The surface this binder covers, on an RNA polymerase protein from Bacillaceae, is built almost entirely from helices. Leucines, isoleucines and neighbouring aromatic side chains give it a hydrophobic character, with charged and polar residues scattered among them. The binder is a 65-residue minibinder that lays two helices against it.

Target sequence: MGLVQRLKEKQESALSELMQLYGDYLLRTAVLLLKDRQAAEEAVQDAFITAYEKINQLEDDDKVKSWMTAILVNRCRAQMRKRNWKHVFLSFDLVERFREDDLHRGPEESLLLLAENQHLSSAIQELNYKYREAIILFYFNEMKISEISEQLNVNENTVKARLSRGRSLLKEILMRGGDESGEGKIKKTAR

Starting binder: SRREDRLRDEAADLAFISTIFKFYRLSTEVQSKGSGTKEEIALLLRYAARIRELIAEAERMEAAR

Predicted complex (target, then binder):
Amino acid sequence: MGLVQRLKEKQESALSELMQLYGDYLLRTAVLLLKDRQAAEEAVQDAFITAYEKINQLEDDDKVKSWMTAILVNRCRAQMRKRNWKHVFLSFDLVERFREDDLHRGPEESLLLLAENQHLSSAIQELNYKYREAIILFYFNEMKISEISEQLNVNENTVKARLSRGRSLLKEILMRGGDESGEGKIKKTAR
Amino acid sequence: SRREDRLRDEAADLAFISTIFKFYRLSTEVQSKGSGTKEEIALLLRYAARIRELIAEAERMEAAR
């Protein structure tokens, strides 16, 4: 009996197994979308609760991953509509604490890779939400353009345009290099 | 031709973004485990180096225009 069928029968071990299988994947998606670790964790928890309550709506058991991703994205969009600016300050504090912990635990190579990961994460998060969302769903979640079009309720040409623009913007952000201060635009112009 | 230049630019952008997300997925997995194998660390360093090369190439192409 497969995981989805056991979940439809409300077996408690099936929910735990679903969380083990997809929890990290969904959390990584939500962190990129929301720019706030705490909001991302809440969205993921809500997504699993919703999945447990609504699993009988899943008609094709092979699509559980994309179905869970759709639930998560809807939760993330709801969080973005609330526009809770307090989370922006909390994200800053969390980043500082996370960085200190990793410095105590990793070898020198791990510290360099952590810094590169954070640089890339920050670049993705600089994108306007509609571009960020399209880029993440296509490249991280590996969704087809038709699936993204349905999820976001926009036509496929709009998805393609967002992906094309998003790629260009992300490249421009990364080409600014390690502009770590509020002097970014001025330093780029001066050089 | 312009069509060939546009297709070449688009392919480079796709390779660049694909490499970024390969790096990001692997590095966050290693972080969440607290450690990585020697093979995983080597692969991450190769992805990071490739990203830097693609950025440098893009900067050269921009300057030549």

Structures and outcomes alike are computed, not measured, and each change in binding reflects how a model judges that variant's interface. Every mutant is made from, and compared with, the best design so far, which I call the template.

The first substitution is L44→F, in the binder's second helix, where the leucine rests against target L113. Following it, the target is predicted to be bound far worse than by the template. The mutant cannot be placed on the target with any certainty, so there are no new contacts to inspect. Presumably the rigid ring needs more room than the site offers, and the leucine stays.

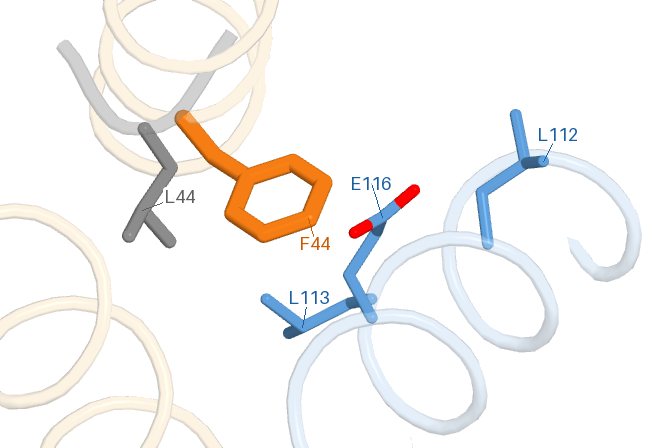
L44→F, with the old side chain in gray, the new one in orange, and target L112, L113 and E116 in blue. The close-ups each come from a single predicted structure, whose polar contacts are dashed; the description keeps to bonds found in a majority of the models.

E29→D shortens a first-helix glutamate that only grazes target R28. This binder is likely on par with the template. The aspartate makes no lasting contact, but the charge is conserved and there was probably little to lose. The template is unchanged.

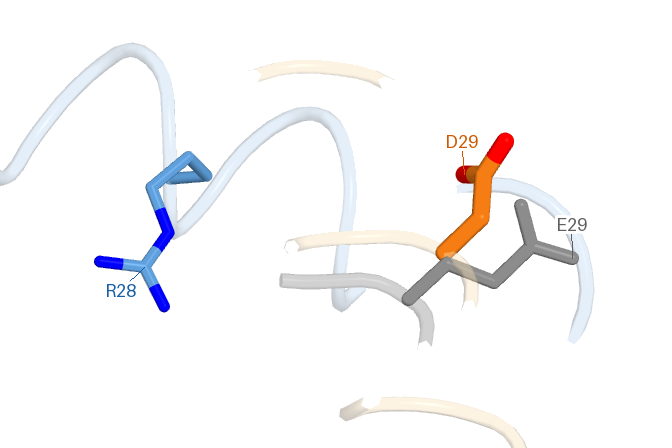
E29→D beside target R28.

The next mutant pairs I17→F with F21→Y in the first helix. Binder I17 lies against target Y139, R167 and L170, while F21 sits among target I124, I135, Y139 and F140. Placed in the template, the pair shifts predicted binding sharply for the worse, and no reliable complex emerges. Both substitutions add bulk, and the tyrosine brings a hydroxyl into hydrophobic surroundings. Either could be responsible, and neither is kept.

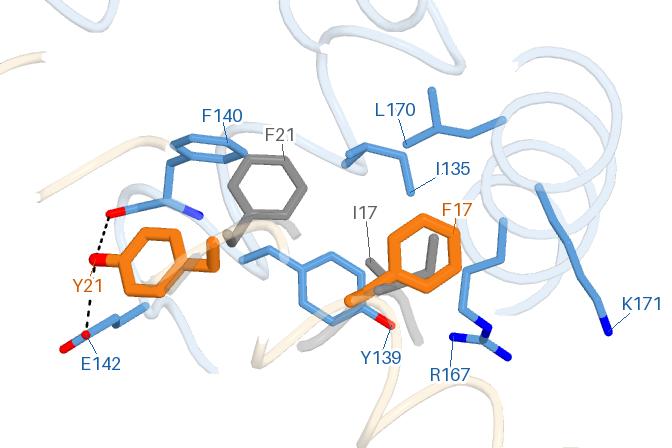
I17→F and F21→Y, with target residues including I135, Y139, F140, R167 and L170.

I17→T changes that same isoleucine alone, against target Y139, R167 and L170. With it in place, the modelled binder appears to outbind the template. Threonine keeps Y139 and R167 but lets go of L170, which binder I20 picks up, and binder I41 now reaches target R105. Threonine is branched like isoleucine, yet smaller and more polar, which may suit a spot flanked by tyrosine and arginine. This mutant becomes the template.

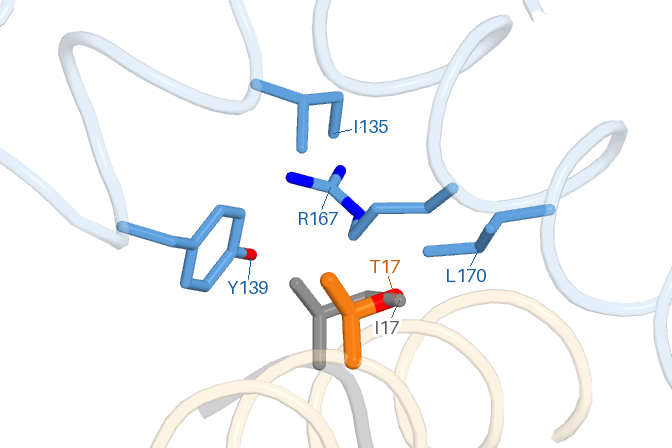
I17→T among target I135, Y139, R167 and L170.

F23→L replaces a first-helix ring that spreads across target L113, E116, N117 and L120. Following the substitution, predicted binding is greatly reduced, and the binder has no well-defined position. Leucine is still hydrophobic, so I suspect this stretch of target helix needs the broad, flat face of a ring. The template keeps F23.

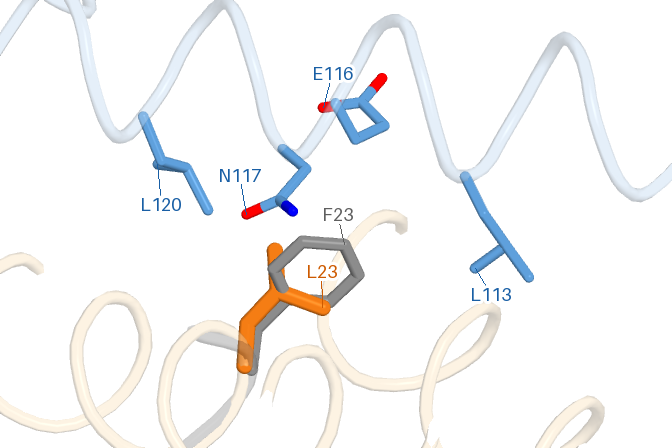
F23→L against target L113, E116, N117 and L120.

F23→N takes away the same ring, this time together with E59→V in the second helix, where the glutamate touches target M175 and lies near the like charge of target D179. The target is expected to be bound far worse than by the template. No dependable arrangement comes out, and the pair is dropped. Given the leucine result, a small amide at position 23 is the natural suspect, although the valine's share cannot be separated.

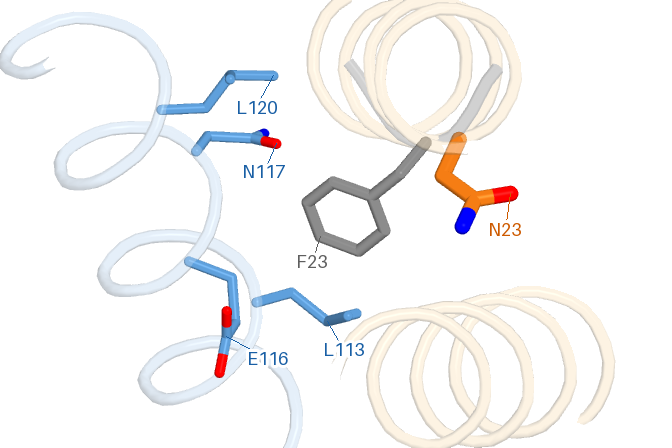
F23→N with target L113, E116, N117 and L120.

G34→W falls in the loop between the binder's helices, at a glycine with no persistent target contact. The prediction is a much poorer binder than the template, with no trustworthy placement. Lost contacts do not explain this. Glycine permits backbone angles that other residues resist, so the turn may depend on it, or the indole may simply be too large. The glycine remains.

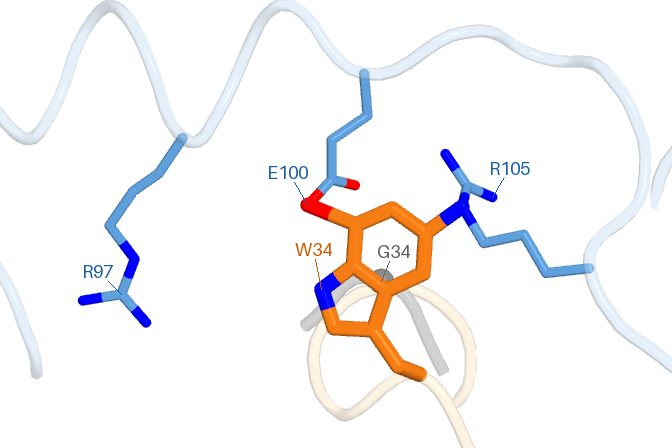
G34→W, shown with target R97, E100 and R105.

T17→D puts a carboxylate where the template's threonine meets target Y139 and R167. In the template, it shifts computed binding very unfavorably and is not retained. One might expect a salt bridge to the arginine, but no credible complex forms. Aspartate is costly to strip of water and lacks threonine's methyl group, so this position probably accepts modest polarity more readily than a negative charge.

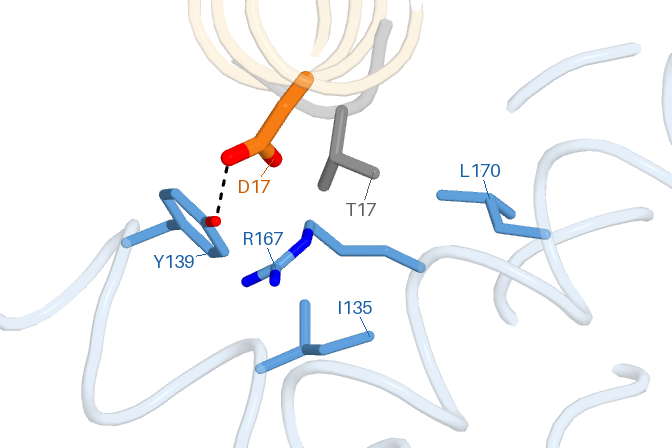
T17→D near target I135, Y139, R167 and L170.

T28→M lengthens a side chain late in the first helix that leans on target R28. With methionine in place, the binder appears to match the template in the prediction. The contact with R28 persists, while binder Y24 loses a hydrogen bond to target S121 and binder I41 parts from target R105. The extra length seems to buy nothing, and threonine stays.

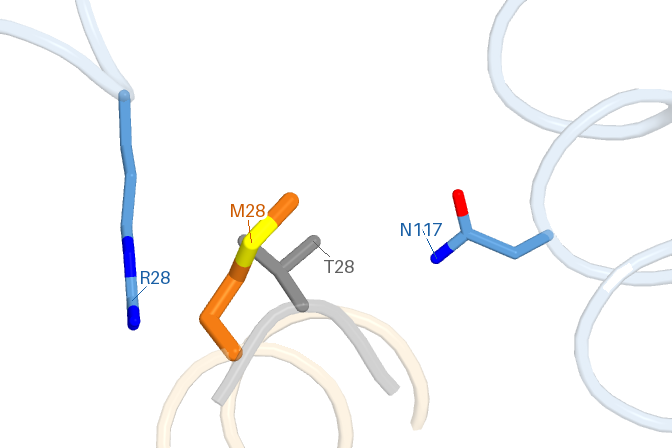
T28→M alongside target R28 and N117.

Q31→Y sits a turn further along, where the glutamine just brushes target R97, L114 and N117. Following this substitution, modelled binding is essentially unaltered. The tyrosine makes equally glancing contacts, with target D24, L103 and N117, which suggests a rim position where neither side chain is buried enough to matter. It is not taken forward.

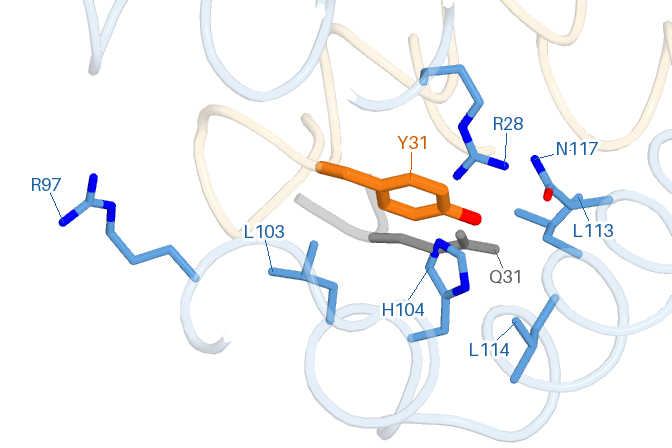
Q31→Y, with target residues including R97, L103, L114 and N117.

F21→V shrinks the binder residue nestled among target I124, I135, Y139 and F140. The target is predicted to be bound far worse than by the template, and the mutant finds no convincing seat. Here position 21 changes alone, so the loss belongs to it. Valine is probably too short to fill this hydrophobic pocket, and it is a poorer helix former too. The phenylalanine is kept.

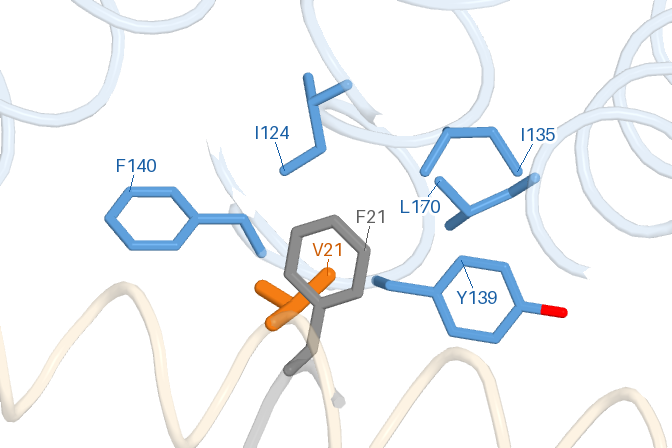
F21→V amid target I124, I135, Y139, F140 and L170.

D13→A and F16→L come together, earlier in the first helix. The aspartate forms a salt bridge with target K171, and the phenylalanine lies on target K171 and L174. The computed result is likely a far better binder than the template. A13 now fits against target R167 and K171, while L16 keeps both of the ring's partners. Alanine favors a helix more than aspartate does, and smaller side chains may let the helix settle more comfortably. I cannot credit either substitution alone, but the salt bridge is evidently dispensable in this pairing. Both enter the template.

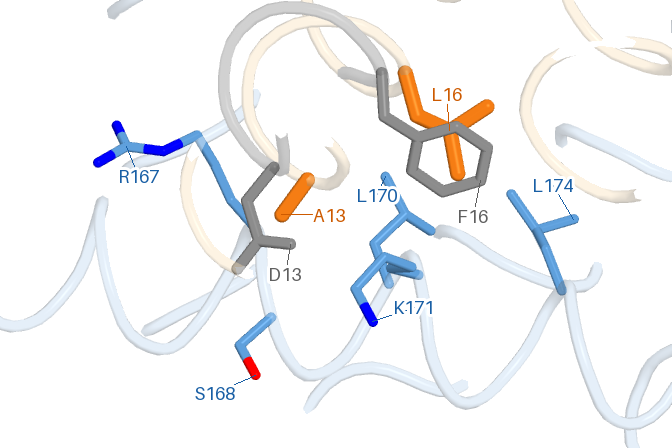
D13→A and F16→L facing target R167, S168, L170, K171 and L174.

Y24→L alters a well-connected first-helix residue. The tyrosine touches target R28, L120, S121, I124 and F140, and hydrogen-bonds to the S121 side chain and the backbone of target N117 and S121. Placed in the template, leucine shifts predicted binding favorably. It retains only F140; meanwhile binder S27 gains a hydrogen bond to target N117, and binder L16 loses target L174. The contacts alone hardly account for the gain. Perhaps burying the hydroxyl costs as much as its bonds repay, and a compact hydrophobe lets the neighbours sit better. L24 is carried forward.

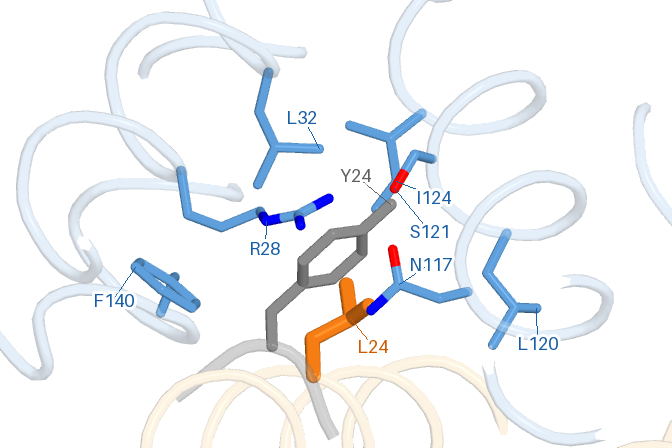
Y24→L, with target residues including N117, L120, S121, I124 and F140.

F21→A is combined with T28→Q. In the current template, F21 still occupies the pocket of target I124, I135, Y139 and F140, and T28 touches that same F140. With both in place, the modelled binder appears to underperform the template by a wide margin. It moves on the target: A21 only skims Y139 and F140, and Q28 lies against target R28. Binder R25 loses its hydrogen bond to the Y139 backbone, and binder A58 leaves target K171. An emptied pocket is the likeliest cause, in line with the valine result, though glutamine may contribute. Neither is kept.

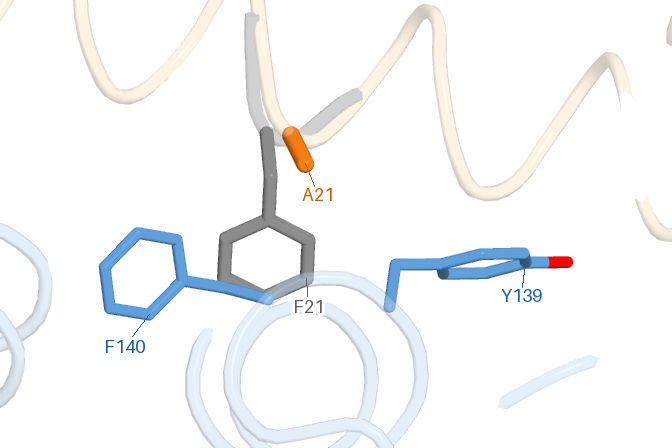
F21→A near target Y139 and F140, with the old binder laid onto the new pose.

F23→Y adds a hydroxyl to the ring covering target L113, E116, N117 and L120, and A58→M enlarges a second-helix residue touching target K171 and M175. Following these substitutions, predicted binding is about the same. Both positions keep their partners, and the tyrosine hydrogen-bonds to the L113 backbone. Binder L16 regains target L174 and binder T28 hydrogen-bonds to target R28, while binder T17 loses target I135. The tolerance of tyrosine supports the idea that position 23 needs a ring, but the template stands.

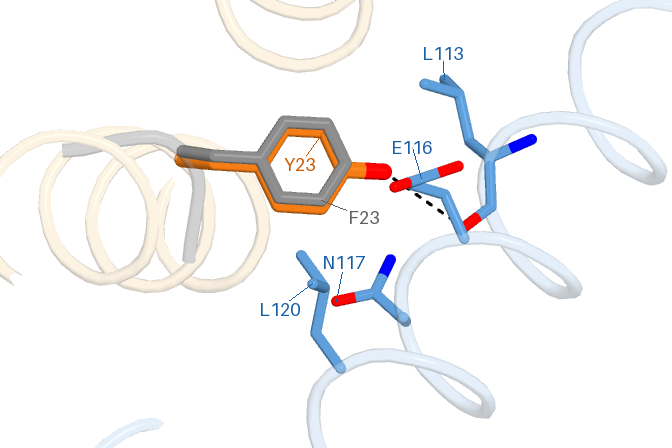
F23→Y over target L113, E116, N117 and L120.

K38→P and E59→R both lie in the second helix, where the lysine has no regular partner on the target and the glutamate rests on target M175. The target is expected to be bound about as well as by the template. P38 stays clear of the interface, and R59 keeps M175 while hydrogen-bonding to the backbone of target L174 and M175. Binder T17 and A58 lose target I135 and K171, respectively, which may offset those bonds. Proline is probably tolerated because it falls near the start of the helix. The pair is not adopted.

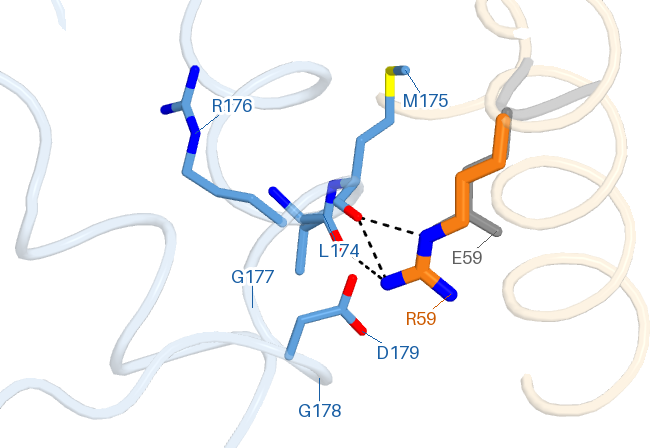
E59→R beside the target stretch from L174 to D179.

E59→K reverses the charge next to target M175 with no accompanying substitution. This binder is predicted to be on par with the template. Lysine still lies on M175; binder L16 regains target L174, and binder T17 and A58 again lose target I135 and K171. Since glutamate, arginine and lysine all serve, the contact probably uses the side chain's aliphatic stem, whatever the charge at its tip. The glutamate stays.

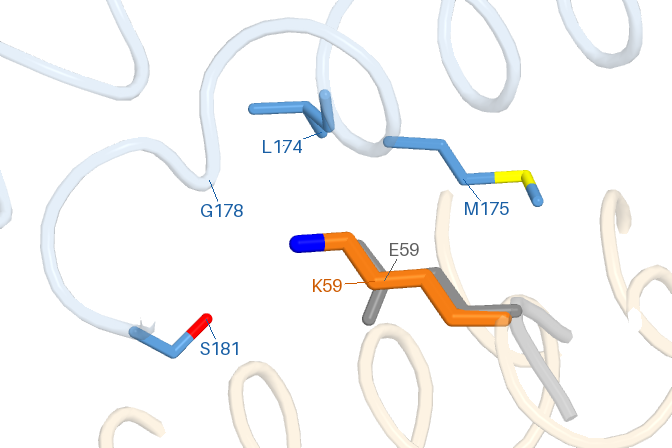
E59→K with target L174, M175, G178 and S181.

The best design of the series carries D13→A, F16→L, I17→T and Y24→L. It is predicted to bind far better than the starting binder, and its interface is modelled with confidence.

Final binder: SRREDRLRDEAAALALTSTIFKFLRLSTEVQSKGSGTKEEIALLLRYAARIRELIAEAERMEAAR

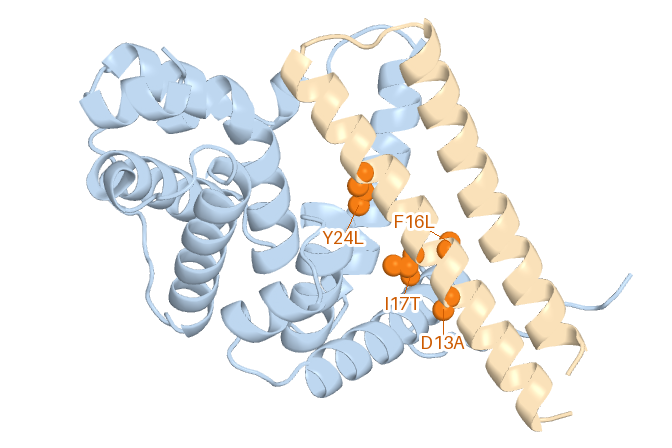
The final complex, with the target in pale blue, the binder in pale orange, and side chains that differ from the start as orange spheres.

What the predictions favor on this target is a first helix with two aromatic anchors. Binder F21 fills the pocket of target I124, I135, Y139 and F140, and phenylalanine or tyrosine at binder position 23 covers target L113, E116, N117 and L120. Around them, compact side chains do best: threonine at 17, leucine at 24, and alanine at 13 together with leucine at 16. The second helix adds hydrophobic cover, with binder I41, L44 and L45 on target L113, and binder I55 and A58 on target M175. Binder R25 and R52 form salt bridges with target E142 and E116, though no mutant tests their worth.

The predictions argue against shrinking either anchor, putting aspartate at 17 or phenylalanine at 44, enlarging 17 and 21 together, or replacing the loop glycine with tryptophan. Binder positions 29, 31, 38, 58 and 59 accept the substitutions tried without benefit, as 28 accepts methionine. Extra hydrogen bonds bring no evident gain here, and the modelled interface seems to reward above all well-seated rings with modestly sized neighbours.